# Mutating a nanobody against L-rhamnose mutarotase

Target, L-rhamnose mutarotase from a Chloroflexota bacterium: MKTYAQTINLQNDPDRIARYKLEHTRVWPEVLAQIKTIGIQQMKIWQVGNQLFMYLETDDDFDLKRDFGRVREDPRSVEWNRWMAEEFQERSPFATGDDWWAPMELAFDLKGALGEPTH

Starting nanobody, numbered sequentially like the target: QVQLQESGGGLVQAGGSLRLSCVASGRTFSNNINVWFRQAPGKERKFVAAIEGGVTIYAESVKGRFTISRDNAKNTVHLQMNSLKPEDTAVYYCHSDDTIENEQYWGKGTQVTVSS

This is the structural model for those sequences.
């Protein structure tokens, strides 16, 4: 199991932020299925103000840069992602290519610091 | 411990109205996302309506007929269902997502039956 983090800001409008959260109570089944298909086992998105943090747990052979773009192999996932981007998000200045979310570097790992097996 | 209890279900003729209530005990709905889901026999649970901070969303099939509301003073969420159709027949579940504590709560459900 591998872990990743990404971040993005929402447009700083209270109603859009609330709407973004409400829409995530009814994510389209095709979007959920595609996330699982590309090798993501867990996805959690946290929010404070207009800031979002995404945590991922993935298959061992998953590579974020190589594989996350495979969500575009599903047309409904393309539509969902465009809607989220245009209606709710601000593209991160640290995002590259066609991505809107910025990948984050691991700054600290407690288990690694303790000499424990990481997974 | 939070417990959710739905009430207000029953049998109604098509075109009629029902009002569902969901009361929480133990903790308040403050800062929670509240959702109504429904499940028809042999089908998967489906989204109906949600509310957070005065903002609401609805499934397309119920928009204009159903209204979700929240009374924070009474720790209660309501679903007003008007112009009911036989396809609205289902068990209706109240759901509360405590987004600060990262805890989710479900009620046991209340049956709504709409006869033609």

All structures and binding changes here are computed predictions, unconfirmed by measurement.

## Candidate 1

Problem: Would I33→S/E52→M/A59→G make the complex more or less stable?

Solution: Less stable, by prediction. In the starting template, I33 (CDR1) rests against target K21, E52 (CDR2) forms a salt bridge with that lysine, and A59 (CDR2) grazes target R26. The variant has no reliable pose, perhaps because both K21 partners change together.

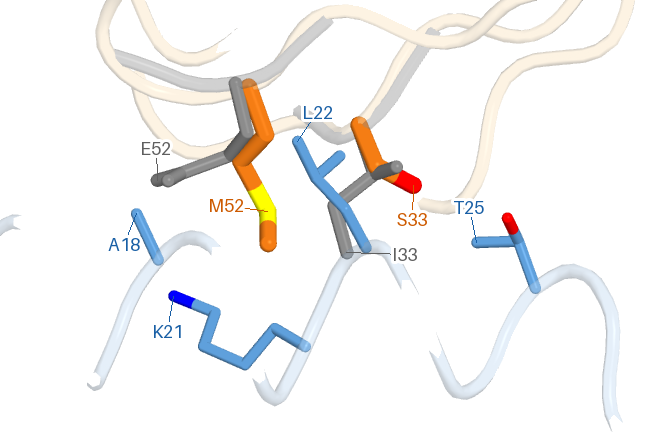
E52→M/I33→S overlaid on the template's pose near K21 and L22, with old side chains gray, new ones orange and target residues blue. Each close-up shows one of several predicted models, with close polar atoms joined by dashes; a bond that most other predictions lack is treated as absent in the text.

## Candidate 2

Problem: Is A50→N/I57→L/Y58→F harmful or helpful?

Solution: Harmful, the prediction says, with no convincing placement. In CDR2, A50 brushes target L22 and T25, I57 lies against target R19, L22, E23 and R26, and Y58 makes a backbone hydrogen bond to R26. Polar asparagine or the differently branched leucine may fit poorly here.

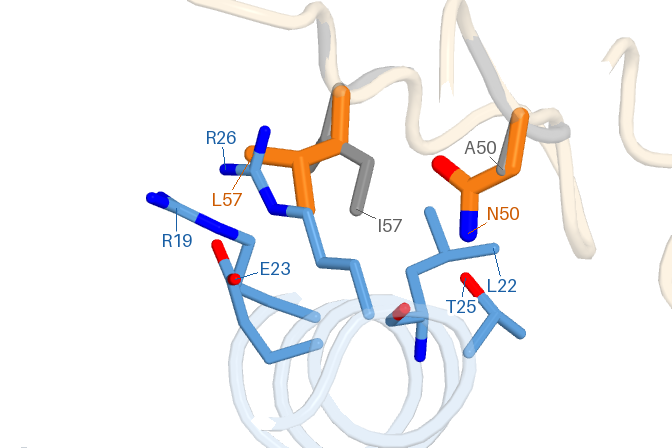
I57→L/A50→N overlaid on the template's pose near target L22 and R26.

## Candidate 3

Problem: Does V55→W/I57→T/Y58→D bind more tightly or loosely than the template?

Solution: More loosely, as modelled, and its position is uncertain. V55 (CDR2) nestles against D15, A18, R19 and L22 on a target helix. Tryptophan may crowd that spot, while threonine offers less nonpolar surface than I57.

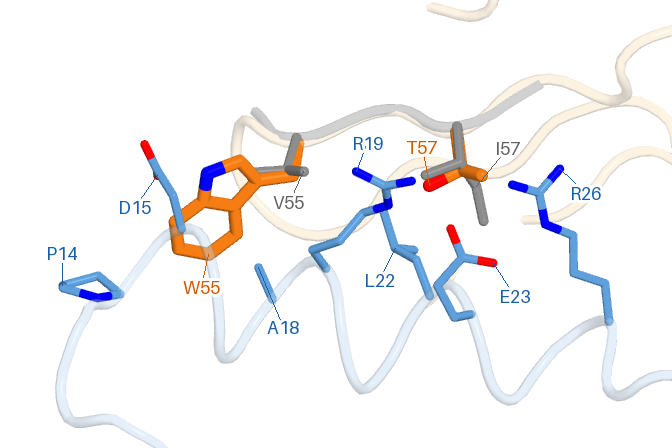
I57→T/V55→W overlaid on the template's pose near target A18 and L22.

## Candidate 4

Problem: What happens to binding with V35→S/E52→V?

Solution: It is predicted to drop, with no dependable pose. Serine probably replaces V35 (CDR1) poorly against target T25, and valine cannot keep the salt bridge to target K21.

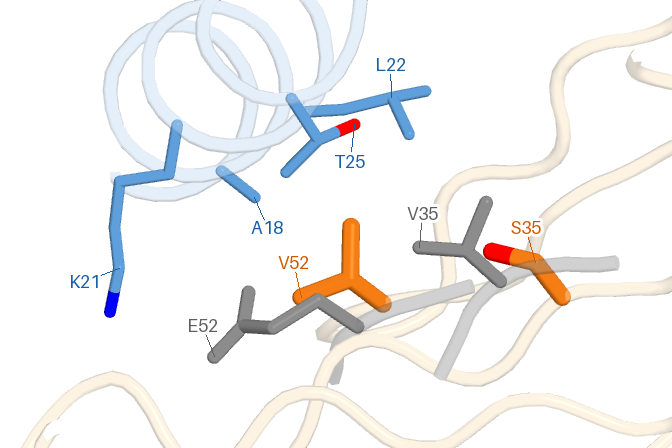
E52→V/V35→S near target K21 and T25.

## Candidate 5

Problem: Does E52→L/T99→Q weaken or strengthen binding?

Solution: It greatly strengthens predicted binding, and this becomes the template. L52 gives up the salt bridge but packs against target A18, K21 and L22. In CDR3, Q99 hydrogen-bonds to K21, whereas T99 had no lasting contact. Leucine plausibly suits the lysine's hydrocarbon stem and its nonpolar neighbours, though neither mutation is tested alone.

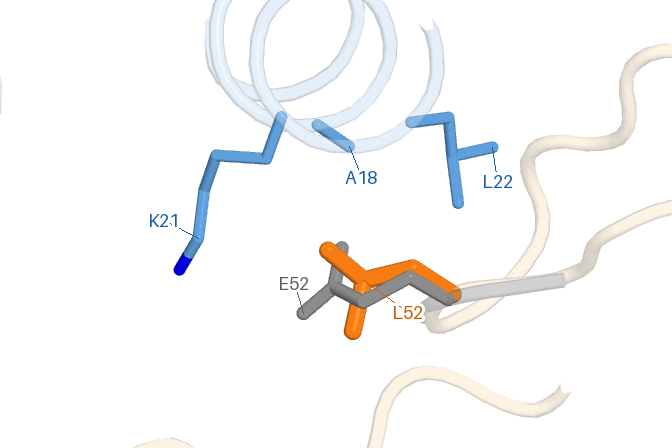
E52→L beside target A18, K21 and L22.

## Candidate 6

Problem: Does L52→K/I57→Y/Y58→D favour or disfavour binding?

Solution: It strongly disfavours predicted binding, leaving no credible pose. Lysine would bring positive charge beside target K21, and tyrosine may be too bulky for I57's place on the helix.

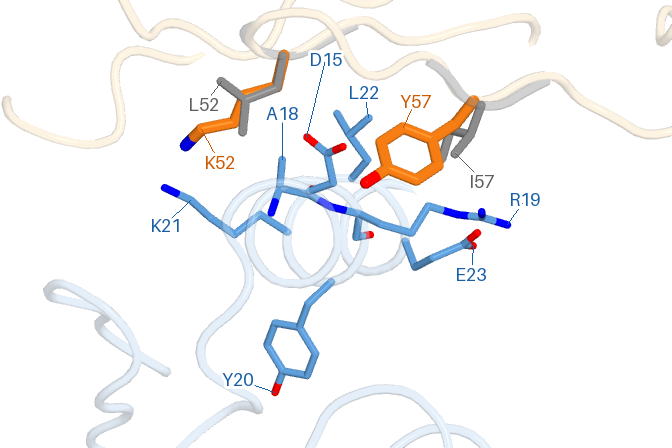
I57→Y/L52→K overlaid on the template's pose near target R19, K21 and L22.

## Candidate 7

Problem: Would E101→L/N102→A make the complex more or less stable?

Solution: Predicted stability is about equal, so the template stays. Neither CDR3 position holds a target contact before or after, which probably explains the indifference.

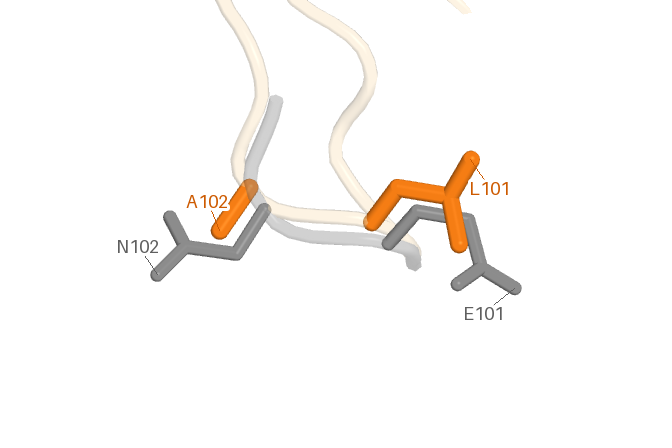
N102→A/E101→L, with no target residue close enough to draw.

## Candidate 8

Problem: Is T28→S/D97→L/N102→Q harmful or helpful?

Solution: Helpful, by prediction, and all three mutations join the template. Glutamine is one carbon longer than asparagine, and Q102 gains a hydrogen bond to K44 on a target strand. Positions 28 (CDR1) and 97 (CDR3) make no lasting contact either way, so the bond is a likely but unproven cause.

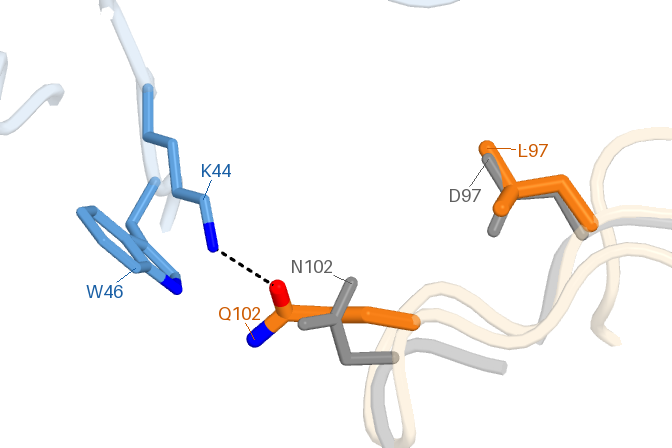
N102→Q/D97→L near target K44 and W46.

## Candidate 9

Problem: Does I33→V/A50→S/I51→M bind more tightly or loosely than the template?

Solution: Far more loosely, as modelled. S50 gains a hydrogen bond to target T25, V33 loses I33's faint touch on target K21, and position 51 (CDR2) still grazes target L22. These small shifts don't explain so large a loss.

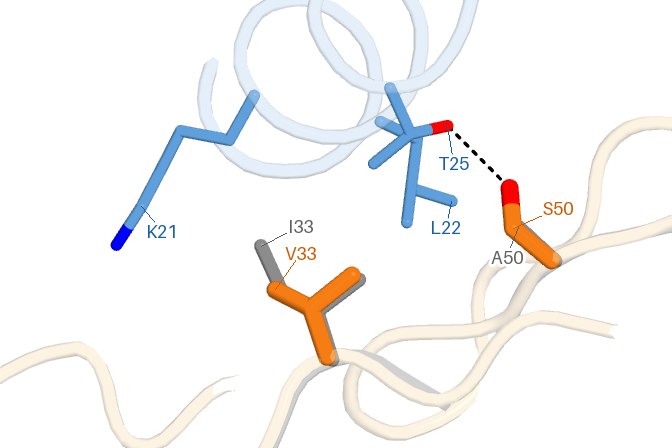
I33→V/A50→S near target K21, L22 and T25.

## Candidate 10

Problem: What happens to binding with I33→V/V35→G/L52→V?

Solution: It is predicted to fall sharply, and no pose is trustworthy. All three side chains shrink, probably stripping nonpolar cover from target A18, K21, L22 and T25.

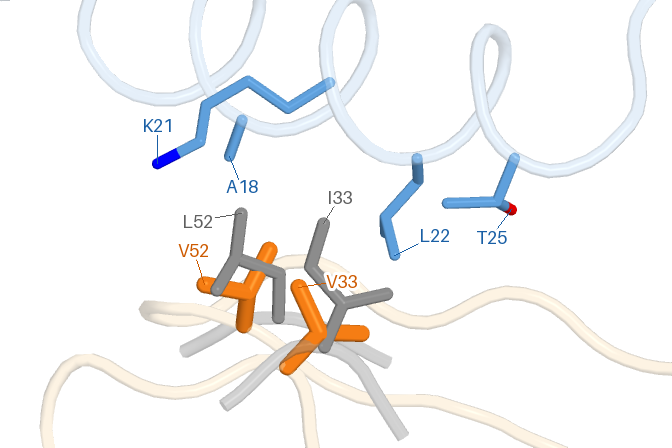
L52→V/I33→V near target A18, K21 and L22.

## Candidate 11

Problem: Does A50→V/Y58→L weaken or strengthen binding?

Solution: It greatly weakens predicted binding. V50 now packs against target L22, and binder I33 against L22 and T25. But L58 loses the backbone bond to target R26, while binder V35 and I57 lose their packing on T25 and R26, respectively. A backbone bond needs no particular side chain, so its loss suggests the binder has shifted.

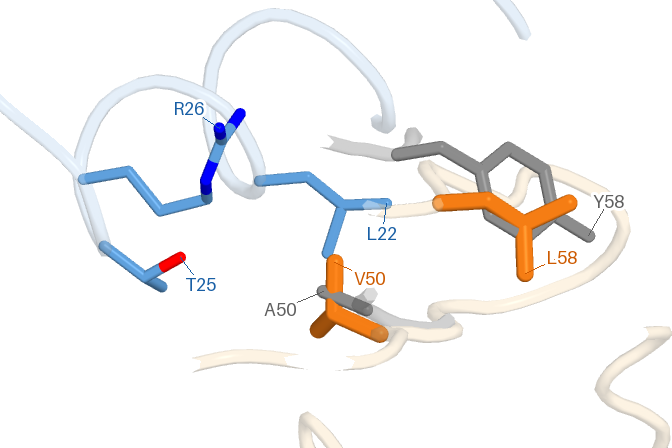
A50→V/Y58→L near target L22, T25 and R26.

## Candidate 12

Problem: Does I33→R/V35→L/V55→T favour or disfavour binding?

Solution: It heavily disfavours binding in the prediction, with no settled placement. Arginine could repel target K21, leucine could crowd target T25, and threonine puts a hydroxyl where V55 offered a methyl to the helix.

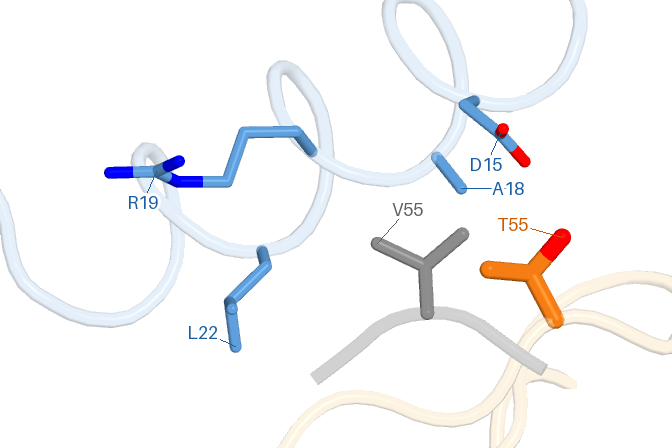
V55→T near target D15, A18, R19 and L22.

## Candidate 13

Problem: Would I33→F/V55→I/A59→G make the complex more or less stable?

Solution: Much less stable, by prediction, and the pose is unresolved. Positions 33 and 55 stay nonpolar but grow, perhaps beyond the room beside target L22, while glycine may loosen the backbone near target R26.

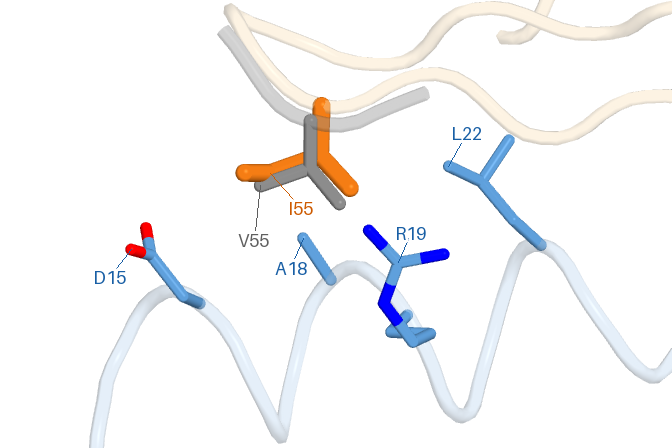
V55→I near target D15, A18, R19 and L22.

## Candidate 14

Problem: Is I51→M/Q102→L harmful or helpful?

Solution: Harmful, as computed. L102 trades the hydrogen bond to target K44 for packing against target W46, apparently a poor exchange. M51 only skims target L22, as I51 did, but may share the blame.

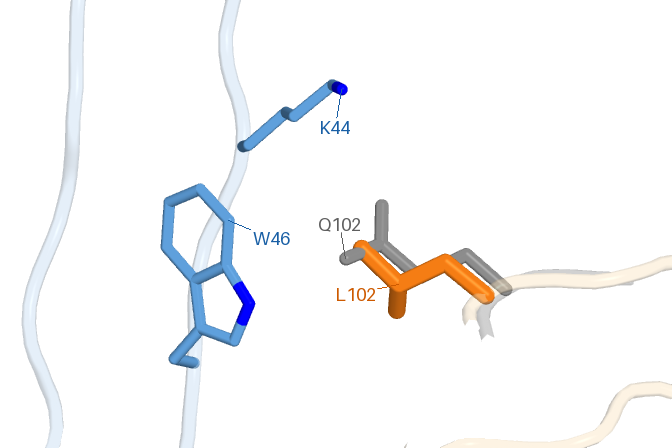
Q102→L beside target K44 and W46.

## Candidate 15

Problem: Does N34→M/Q99→L/Q104→H bind more tightly or loosely than the template?

Solution: Neither; predicted affinity is similar, and the template stays. L99 loses the hydrogen bond to target K21, and binder V35 loses its packing on target T25. Binder I33 may compensate by settling against K21, L22 and T25. Positions 34 (CDR1) and 104 (CDR3) still hold no target contact.

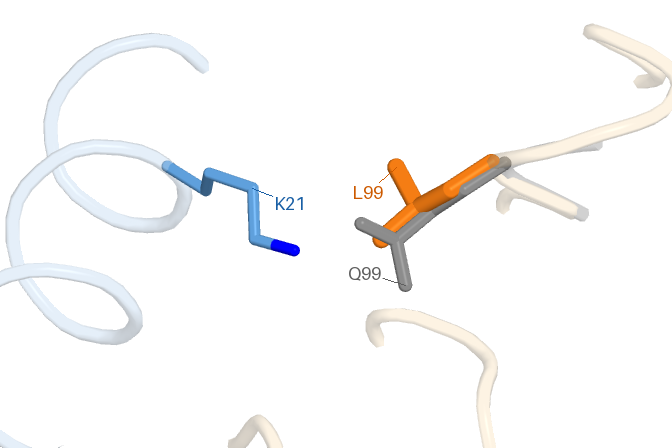
Q99→L beside target K21.

## Candidate 16

Problem: What happens to binding with L52→R/T56→E/Y58→Q?

Solution: It is predicted to plunge, with no reliable pose. Arginine would put positive charge by target K21, glutamate adds charge where T56 (CDR2) brushed target L22, and replacing Y58 may disturb the backbone bond to target R26.

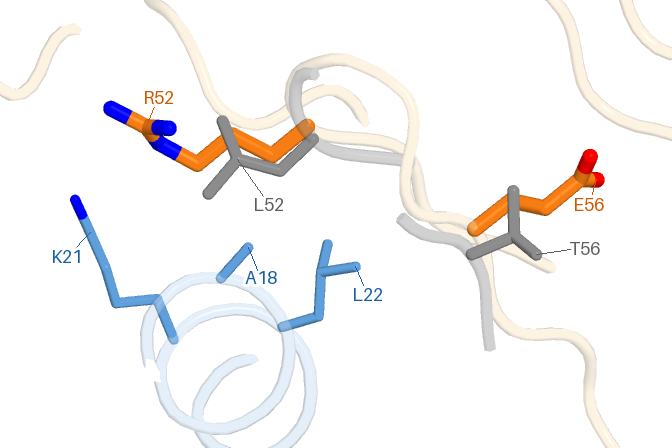
L52→R/T56→E near target A18, K21 and L22.

## What this target wants

The best design is candidate 8, carrying T28→S/E52→L/D97→L/T99→Q/N102→Q. It has a confidently modelled interface and far better predicted binding than the start.

Final sequence: QVQLQESGGGLVQAGGSLRLSCVASGRSFSNNINVWFRQAPGKERKFVAAILGGVTIYAESVKGRFTISRDNAKNTVHLQMNSLKPEDTAVYYCHSLDQIEQEQYWGKGTQVTVSS

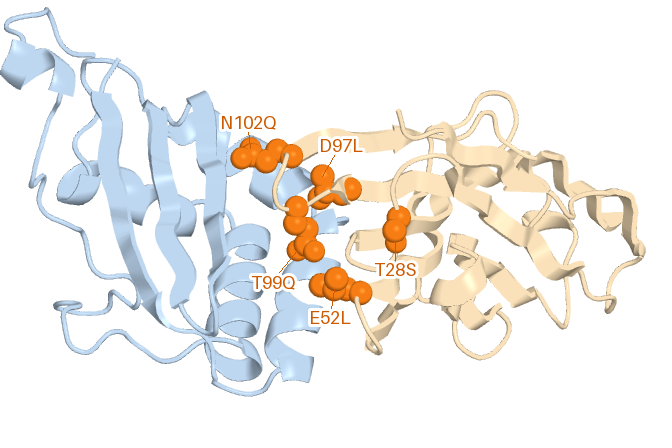
The final complex, with the target pale blue, the binder pale orange and side chains that differ from the start as orange spheres.

The predictions favour medium-sized nonpolar side chains along the target helix: binder L52, V55 and I57 around target L22, and binder V35 against T25. At the helix's end, binder F47 packs against target R26 and binder Y58 supplies a backbone hydrogen bond. Binder glutamines reach the target's lysines, Q102 to K44 and Q99 to K21, although the latter bond appears replaceable.

They disfavour positive charge or a short valine at binder position 52, and resizing or adding polarity at 33, 35, 50, 55 and 57. Every candidate replacing Y58 also fares worse. Because mutations always come in groups, these warnings apply most firmly to the combinations tried.